User: The site on this XRE family transcriptional regulator from Eubacteriales mixes acidic and basic side chains with a few hydrophobic patches and an exposed loop. How does a 94-residue minibinder complement a surface where opposite charges sit so close together?

The target: MTEEEKRFHEKVAGRLFEMRDAAGMTQEKLAEKAGVQSNSIHRYEVADRKIGLYTAVKVADALNTTVERLIPEEYIHKTEKTDIEREAEDVFHQLSPEEQKMLLRQMKGLLAVPA

The starting binder: SEEDEEMESEKILLTRKEFKKIAKKALKAFIKEKKKGKMSQEQFKFNLNILKSIADAEPNEEGYLPVYVRKGNPPLADEILRKEYKKIKKERGQ

Computed backbone of the complex, before any changes:
Amino acid sequence: MTEEEKRFHEKVAGRLFEMRDAAGMTQEKLAEKAGVQSNSIHRYEVADRKIGLYTAVKVADALNTTVERLIPEEYIHKTEKTDIEREAEDVFHQLSPEEQKMLLRQMKGLLAVPA
Amino acid sequence: SEEDEEMESEKILLTRKEFKKIAKKALKAFIKEKKKGKMSQEQFKFNLNILKSIADAEPNEEGYLPVYVRKGNPPLADEILRKEYKKIKKERGQ
Repeated sequence: MTEEEKRFHEKVAGRLFEMRDAAGMTQEKLAEKAGVQSNSIHRYEVADRKIGLYTAVKVADALNTTVERLIPEEYIHKTEKTDIEREAEDVFHQLSPEEQKMLLRQMKGLLAVPA
Repeated sequence: SEEDEEMESEKILLTRKEFKKIAKKALKAFIKEKKKGKMSQEQFKFNLNILKSIADAEPNEEGYLPVYVRKGNPPLADEILRKEYKKIKKERGQ
């Protein structure tokens, strides 16, 4: 295993620990919810066991988050977004759920009407 | 699962009391190495998280925490755990 691969798994392990700790969830509870063996969470958290993709999906689901949050940011391919797209996302996240629903309905309306 | 790969490691067995004593020594060592510039903030955080994860682990029926110490290029936490465990094994007559 290369040194870079080792560091990658160590960073994933640290992120897993931090996300579980922030959720206030025990290793045993997370293991149960994710459908993994009772000691597996600890072993992932210390990078003694590499977490595979399928297991990462189950663990992320159990933590109510995404697999992306386990991956170190330097490995995440960022989609190219224009400034207007970034601004639209920022504005959308500041809206209430009801306002978001209304806005989405209006946006879908634009797609249905030819210019 | 089959896609999950284990690193080369040694399992050591520590009671909570034994682990707490080792963890105090380990934390002091991490702080010392970081102050000397020999440990990055990232390495410090990872080593600290190793100790925290062990502290969160469930002991077995005999009261032992399952601690895994890696063999190849181990973090400082593992080096200290292995060193202290050798002393404990002698005290147990093992």

Advisor: It has to weigh each contact against that contact's neighbors. All structures and binding effects here are a model's predictions, presumably reasonable guesses but not measurements. Each mutant is built on the best design so far, the reference, and compared with it.

User: Take E42→Q, F46→K, N49→T and Y68→D. In the binder's second helix, E42 pairs with target K11, F46 lies on E10 and N49 on F17. On its second strand, Y68 hydrogen-bonds to target N39 and rests on R43 and D48. Is predicted binding stronger or weaker?

Advisor: Much weaker, with no reliable pose to inspect. Losing a salt bridge and two aromatic rings may be too much, but no single substitution can be blamed.

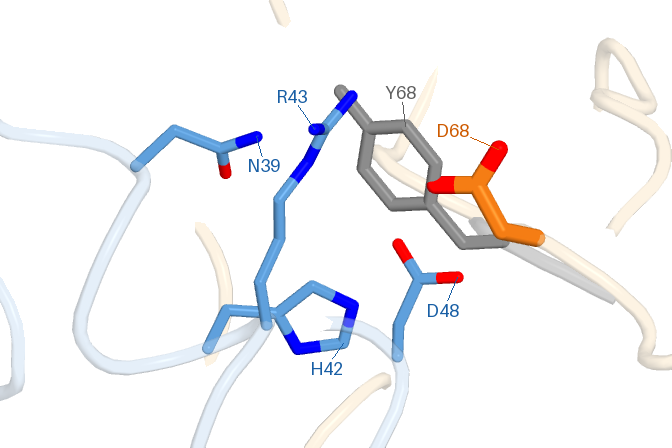
Y68→D near target N39, H42, R43 and D48, with the old side chain gray, the new one orange and target residues blue. Dashes in these pictures mark polar contacts in a single prediction; the text goes by what most predictions agree on, which may be fewer bonds.

User: Is Y68→R alone, replacing that ring against target R43 and D48, a predicted upgrade?

Advisor: No, a downgrade. Arginine forms a salt bridge with D48, but sits near the positive R43 and loses the N39 hydrogen bond. A charge that suits one neighbor probably offends the other.

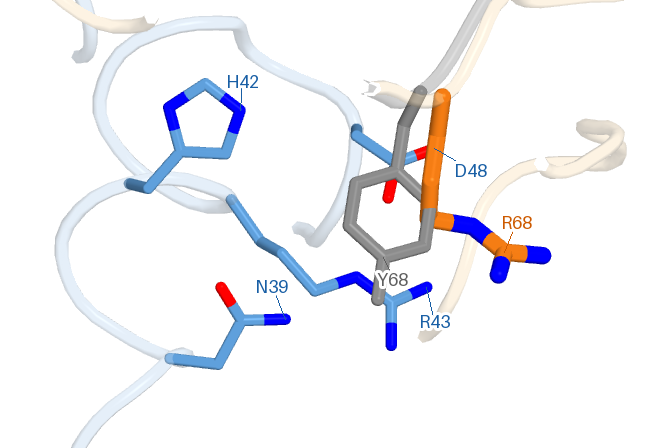
Y68→R beside target N39, H42, R43 and D48.

User: E6, in the binder's N-terminal loop, forms salt bridges with target R43 and R49. How does E6→Y stack up in the model?

Advisor: Ahead, and it becomes the reference. Tyrosine lies against both arginines and hydrogen-bonds to R49, while binder D4 gains a backbone hydrogen bond to R49. Aromatic rings pair well with arginine's flat, positive end, which may outweigh exposed salt bridges.

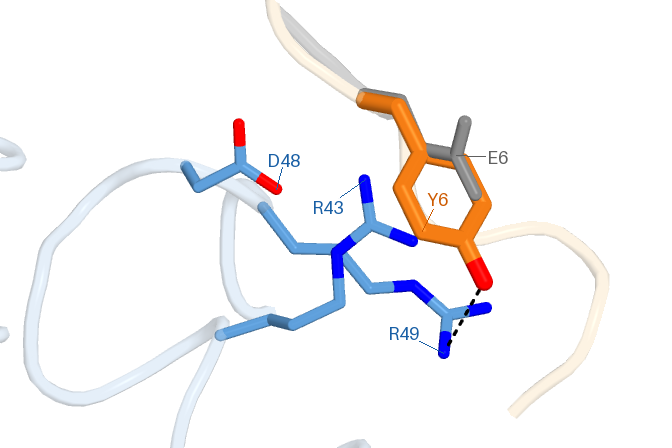
E6→Y with target R43, D48 and R49.

User: D56, in the binder's second helix, pairs with target R20, touches Q27 and sits near the acidic D21. Does D56→S make a better or worse predicted binder?

Advisor: A far worse one. Serine keeps only the Q27 contact. The R20 salt bridge is apparently worth much more than relief from D21's charge.

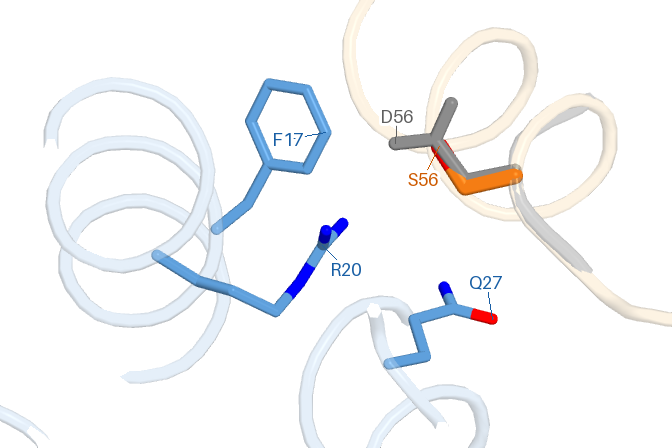
D56→S with target F17, R20 and Q27.

User: Now E5→R, K45→R and K52→R. Binder E5 meets target K50 through both backbone and salt bridge, K45 pairs with E18, and K52 lies on F17. Do you expect stronger or weaker binding?

Advisor: Weaker. R45 keeps its salt bridge and R52 adds one to target D21, but R5, though still backbone-bonded, puts a positive charge beside K50. That repulsion is a plausible cause, though not isolated here.

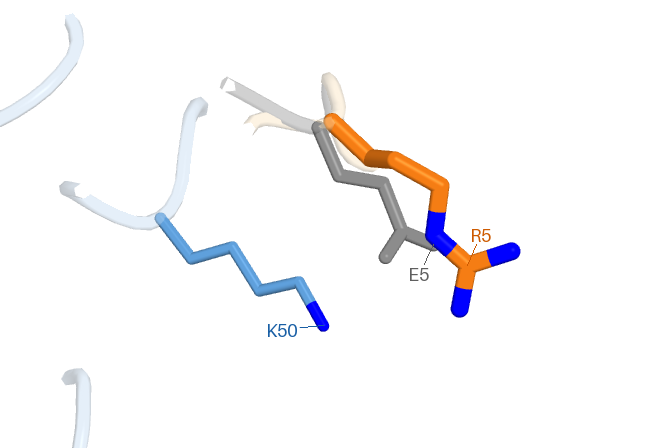
E5→R beside target K50.

User: Consider D4→E, E42→D and A57→L. Binder D4 hydrogen-bonds to target Y44, T55, R49 and G52, E42 pairs with K11, and A57's backbone bonds to Q27. Is this a predicted upgrade?

Advisor: Yes, and all three carry forward. E4 keeps the Y44, T55 and G52 bonds and reaches R49 for a salt bridge. D42 still pairs with target K11, and L57 trades the Q27 bond for packing on H42. Extra reach and hydrophobic contact may both help, but the credit cannot be divided.

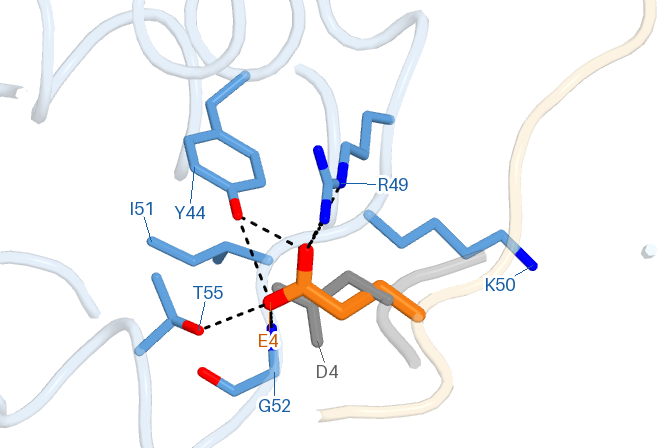
D4→E among target Y44, R49, K50, I51, G52 and T55.

User: What about K11→E, Y68→V and R70→L? The binder's K11 has no steady partner, Y68 rests on target R43 and D48, and R70 touches D48 and pairs with E10 near the positive K6. Where does the model place this mutant?

Advisor: Roughly level, so the reference stays. V68 fits against target H42, R43, V46 and D48, L70 keeps only D48, and binder E11 finds no partner. Broader packing may offset the lost salt bridge.

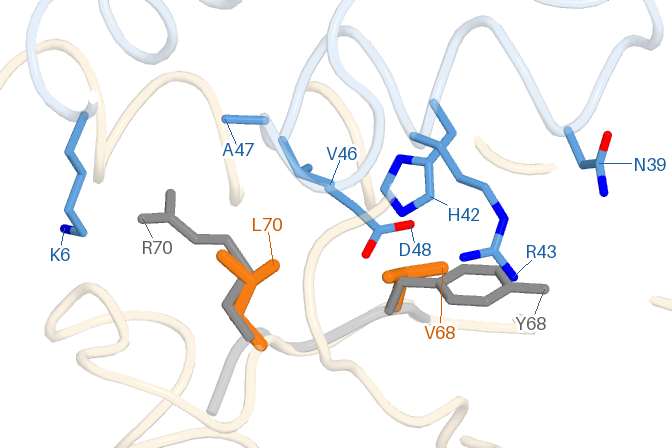
Y68→V and R70→L with target K6, N39, H42, R43, V46, A47 and D48.

User: Try E4→Q, I50→R and K52→M. Binder E4 holds that polar network, I50 packs against target V46, and K52 against F17. Better or worse, by prediction?

Advisor: Far worse, and the model cannot place the binder with confidence. Neutralizing E4 or pushing a charge against the hydrophobic V46 could each be costly.

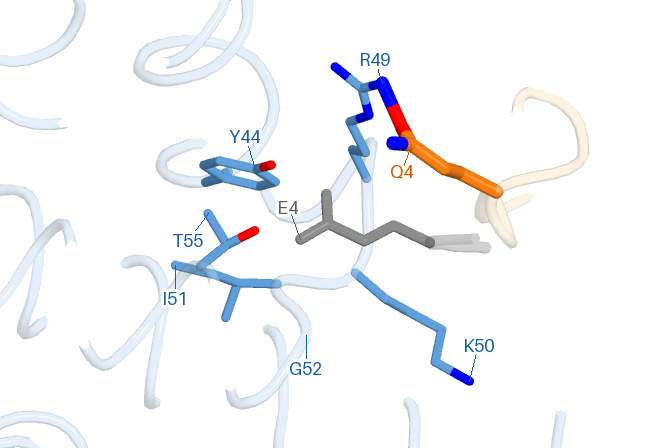
E4→Q near target Y44, R49, K50, I51, G52 and T55.

User: Then E2→Y, D42→S and N73→Q. Binder E2 has no lasting contact, D42 pairs with target K11, and N73, in a loop, hydrogen-bonds to target E3 and K6. Is computed binding stronger or weaker?

Advisor: Neither; about equal, and nothing is kept. Y2 finds no partner, S42 only grazes target K11, and Q73 rests on K6 without the hydrogen bonds. The contacts do not explain why these losses cost so little.

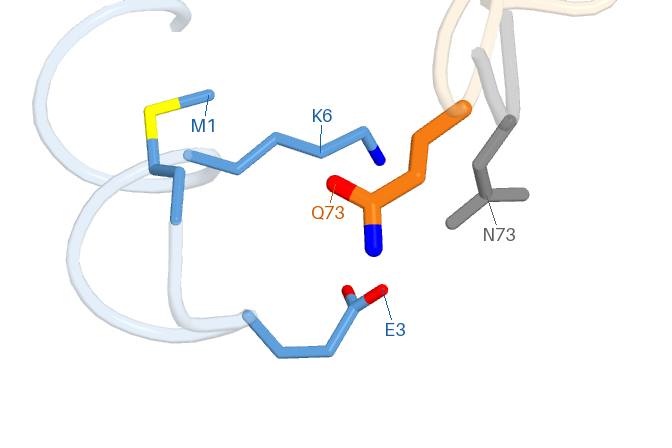
N73→Q with target M1, E3 and K6.

User: On the binder's second strand, V67 brushes target H42, Y68 covers R43 and D48, and R70 pairs with E10. Are V67→N, Y68→W and R70→K together an expected upgrade?

Advisor: No, a large downgrade, with no dependable pose. Tryptophan may be too bulky, or asparagine may unsettle the strand, but both are guesses.

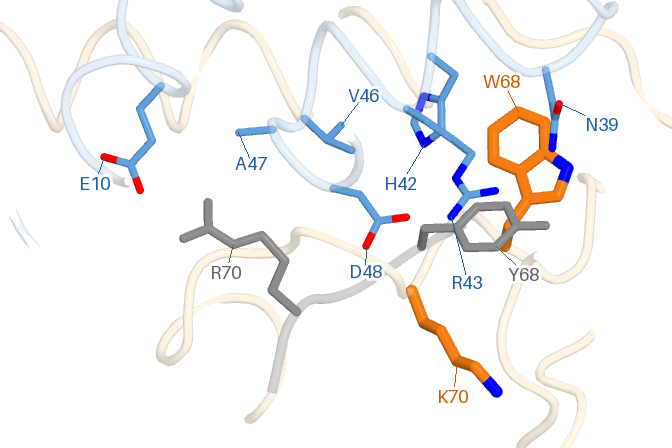
Y68→W and R70→K near target E10, N39, H42, R43, V46, A47 and D48.

User: How does E4→R with D42→N and I54→L compare in the model? Binder E4 binds target Y44, T55 and R49, D42 pairs with K11, and I54 hardly reaches H42.

Advisor: Far behind. R4 has only a backbone hydrogen bond to target K50, N42 scarcely meets K11, and L54 packs on H42. Reversing the charge next to R49 likely dismantles the network, though the other substitutions may contribute.

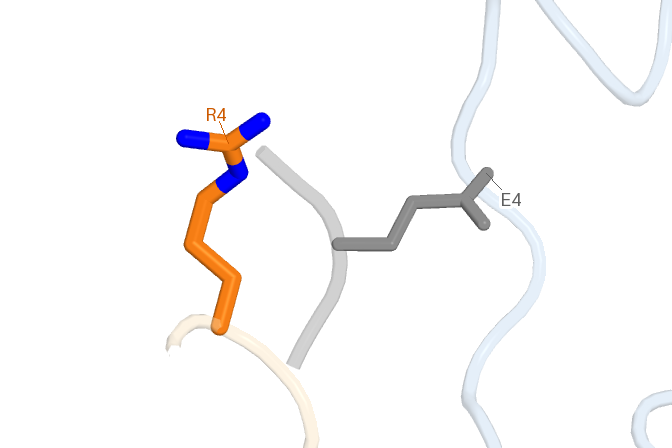
E4→R, with the old binder laid onto the new pose and no target residue close enough to draw.

User: Combine K45→R, Y68→V, R70→L and P74→A. Binder K45 pairs with target E18, Y68 and R70 both touch D48, R70 also pairs with E10 near K6, and P74 has no steady contact. Better or worse, as modelled?

Advisor: Better, and all four enter the reference. R45 retains E18. V68 packs against target H42, R43 and D48 and hydrogen-bonds to H42 through its backbone, L70 lies on D48, and A74 stays unengaged. Compact, neutral side chains seem to suit this mixed patch. Yet the same pair was only level alongside K11→E, so the accompanying substitutions appear to matter.

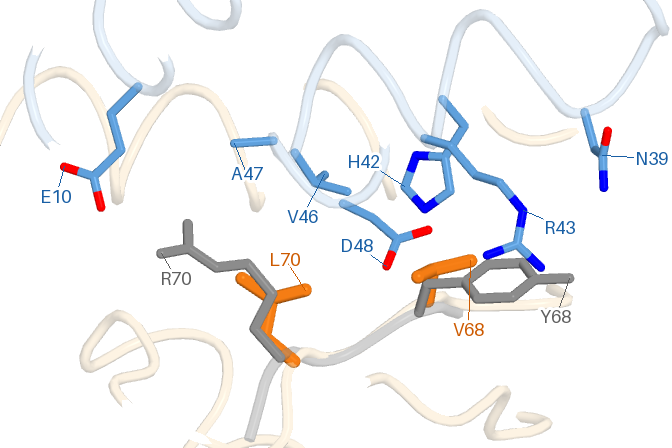
Y68→V and R70→L with target E10, N39, H42, R43, V46, A47 and D48.

User: E5→R by itself replaces the binder's acid paired with target K50. Stronger or weaker predicted binding?

Advisor: Weaker. R5 loses K50 and only skims D48 and R49. Binder Y6 gains contacts with target M1 and A47, but E4 loses Y44 and its R49 salt bridge. The acid at position 5 probably helps hold the whole loop in register.

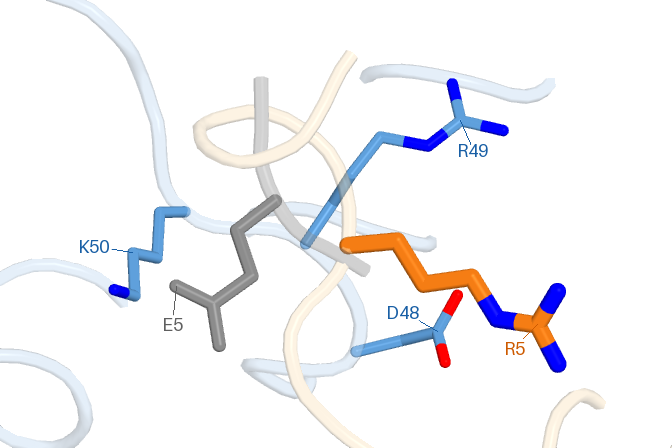
E5→R with target D48, R49 and K50.

User: Binder Y6 binds target R49, K52 lies on F17, and D56 pairs with R20. Does the model call Y6→W, K52→M and D56→M an upgrade?

Advisor: No, a steep downgrade, without a trustworthy pose. Losing the R20 salt bridge would fit the D56→S result, though K52→M has now appeared in two mutants that lack a clear pose.

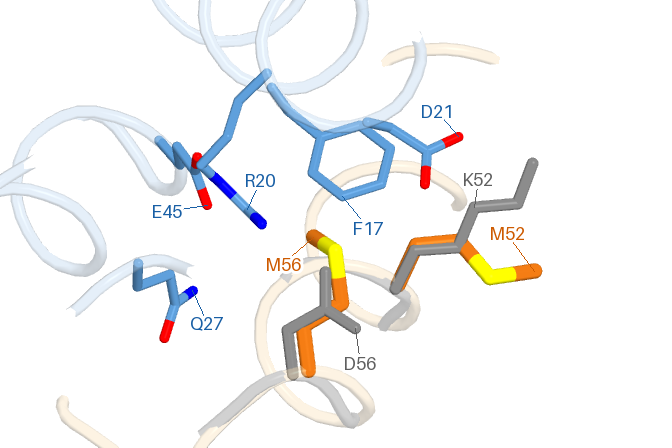
D56→M and K52→M, laid onto the earlier design's pose, with target F17, R20, D21, Q27 and E45.

User: D42→G removes the binder's partner for target K11. Where is it predicted to stand?

Advisor: Behind the reference. G42 makes no steady contact. Since the mutant with serine here held level, the salt bridge may not be the whole story; glycine also tends to destabilize helices.

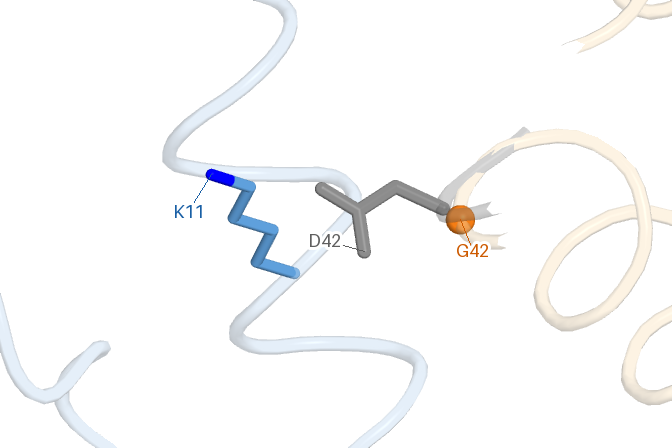
D42→G beside target K11.

User: Take M7→R, F46→H and I54→H. Binder M7 touches target M1 and pairs backbones with D48, F46 covers E10, V46 and A47, and I54 grazes H42. A better or worse computed binder?

Advisor: Worse. R7 gains a salt bridge to target E10 but approaches K6 and loses D48. H46 keeps only E10, H54 hydrogen-bonds to H42, and binder E4 loses Y44. The new polar contacts apparently cannot repay the lost packing and backbone pairing.

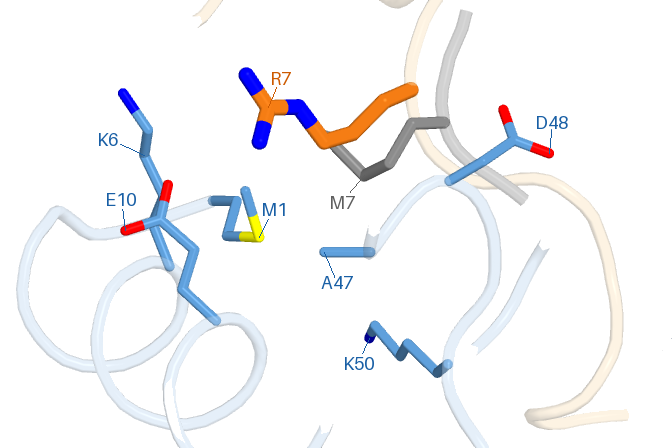
M7→R with target M1, K6, E10, A47, D48 and K50.

User: What of E2→R, E4→D and P66→G? Binder E2 brushes target G52, L53 and Y54, E4 holds its network, and P66 brushes H42. Stronger or weaker in the model?

Advisor: Weaker. R2 has no steady partner, and G66 still grazes H42. D4 keeps its hydrogen bonds but lacks the R49 salt bridge. That fits a preference for the longer acid, although glycine's flexibility could also hurt.

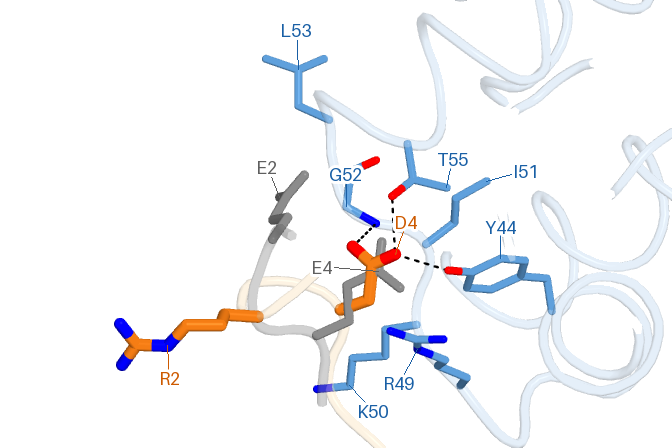
E4→D and E2→R with target Y44, R49, K50, I51, G52, L53 and T55.

User: Binder Q43 and V67 lightly touch target R7 and H42, respectively, and L70 rests on D48. Is Q43→D with V67→A and L70→V a predicted upgrade?

Advisor: More of a sidegrade, so the reference stands. V70 keeps D48, A67 still brushes H42, D43 sits near the like-charged E10, and binder F46 loses target V46. These positions seem fairly tolerant.

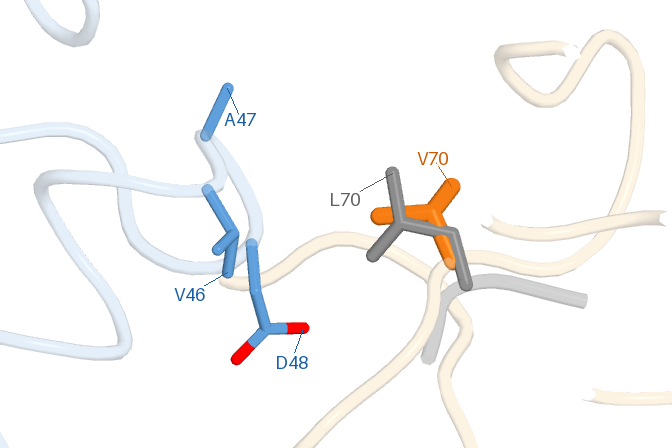
L70→V with target V46, A47 and D48.

User: Which design is best overall, and what does this target want?

Advisor: The best carries D4→E, E6→Y, E42→D, K45→R, A57→L, Y68→V, R70→L and P74→A. It is predicted to bind far better than the start, with a confidently modelled interface.

Its sequence: SEEEEYMESEKILLTRKEFKKIAKKALKAFIKEKKKGKMSQDQFRFNLNILKSIADLEPNEEGYLPVVVLKGNAPLADEILRKEYKKIKKERGQ

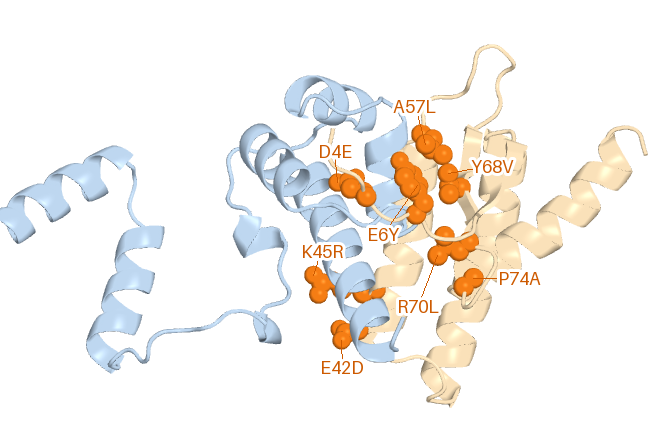
The whole final complex, with the target pale blue, the binder pale orange and side chains that differ from the start as orange spheres.

The predictions favor a binder loop running along target D48 to G52: glutamate at 4 for Y44, T55 and R49, glutamate at 5 for K50, tyrosine at 6 against R49, and M7 pairing backbones with D48.

On the binder's second helix, they favor aspartate at 56 for target R20, a base at 45 for E18 and, less strictly, an acid at 42 for K11. Binder F46 and I50 cover target V46, N49 and K52 lie on F17, and S53 hydrogen-bonds to Q27, H42 and E45, though none of these is tested alone. Neutral, hydrophobic side chains at 57, 68 and 70 suit target H42, R43 and D48.

The predictions argue against positive charge at binder positions 4 and 5, either charge at 68, glycine at 42, and giving up the acid at 56.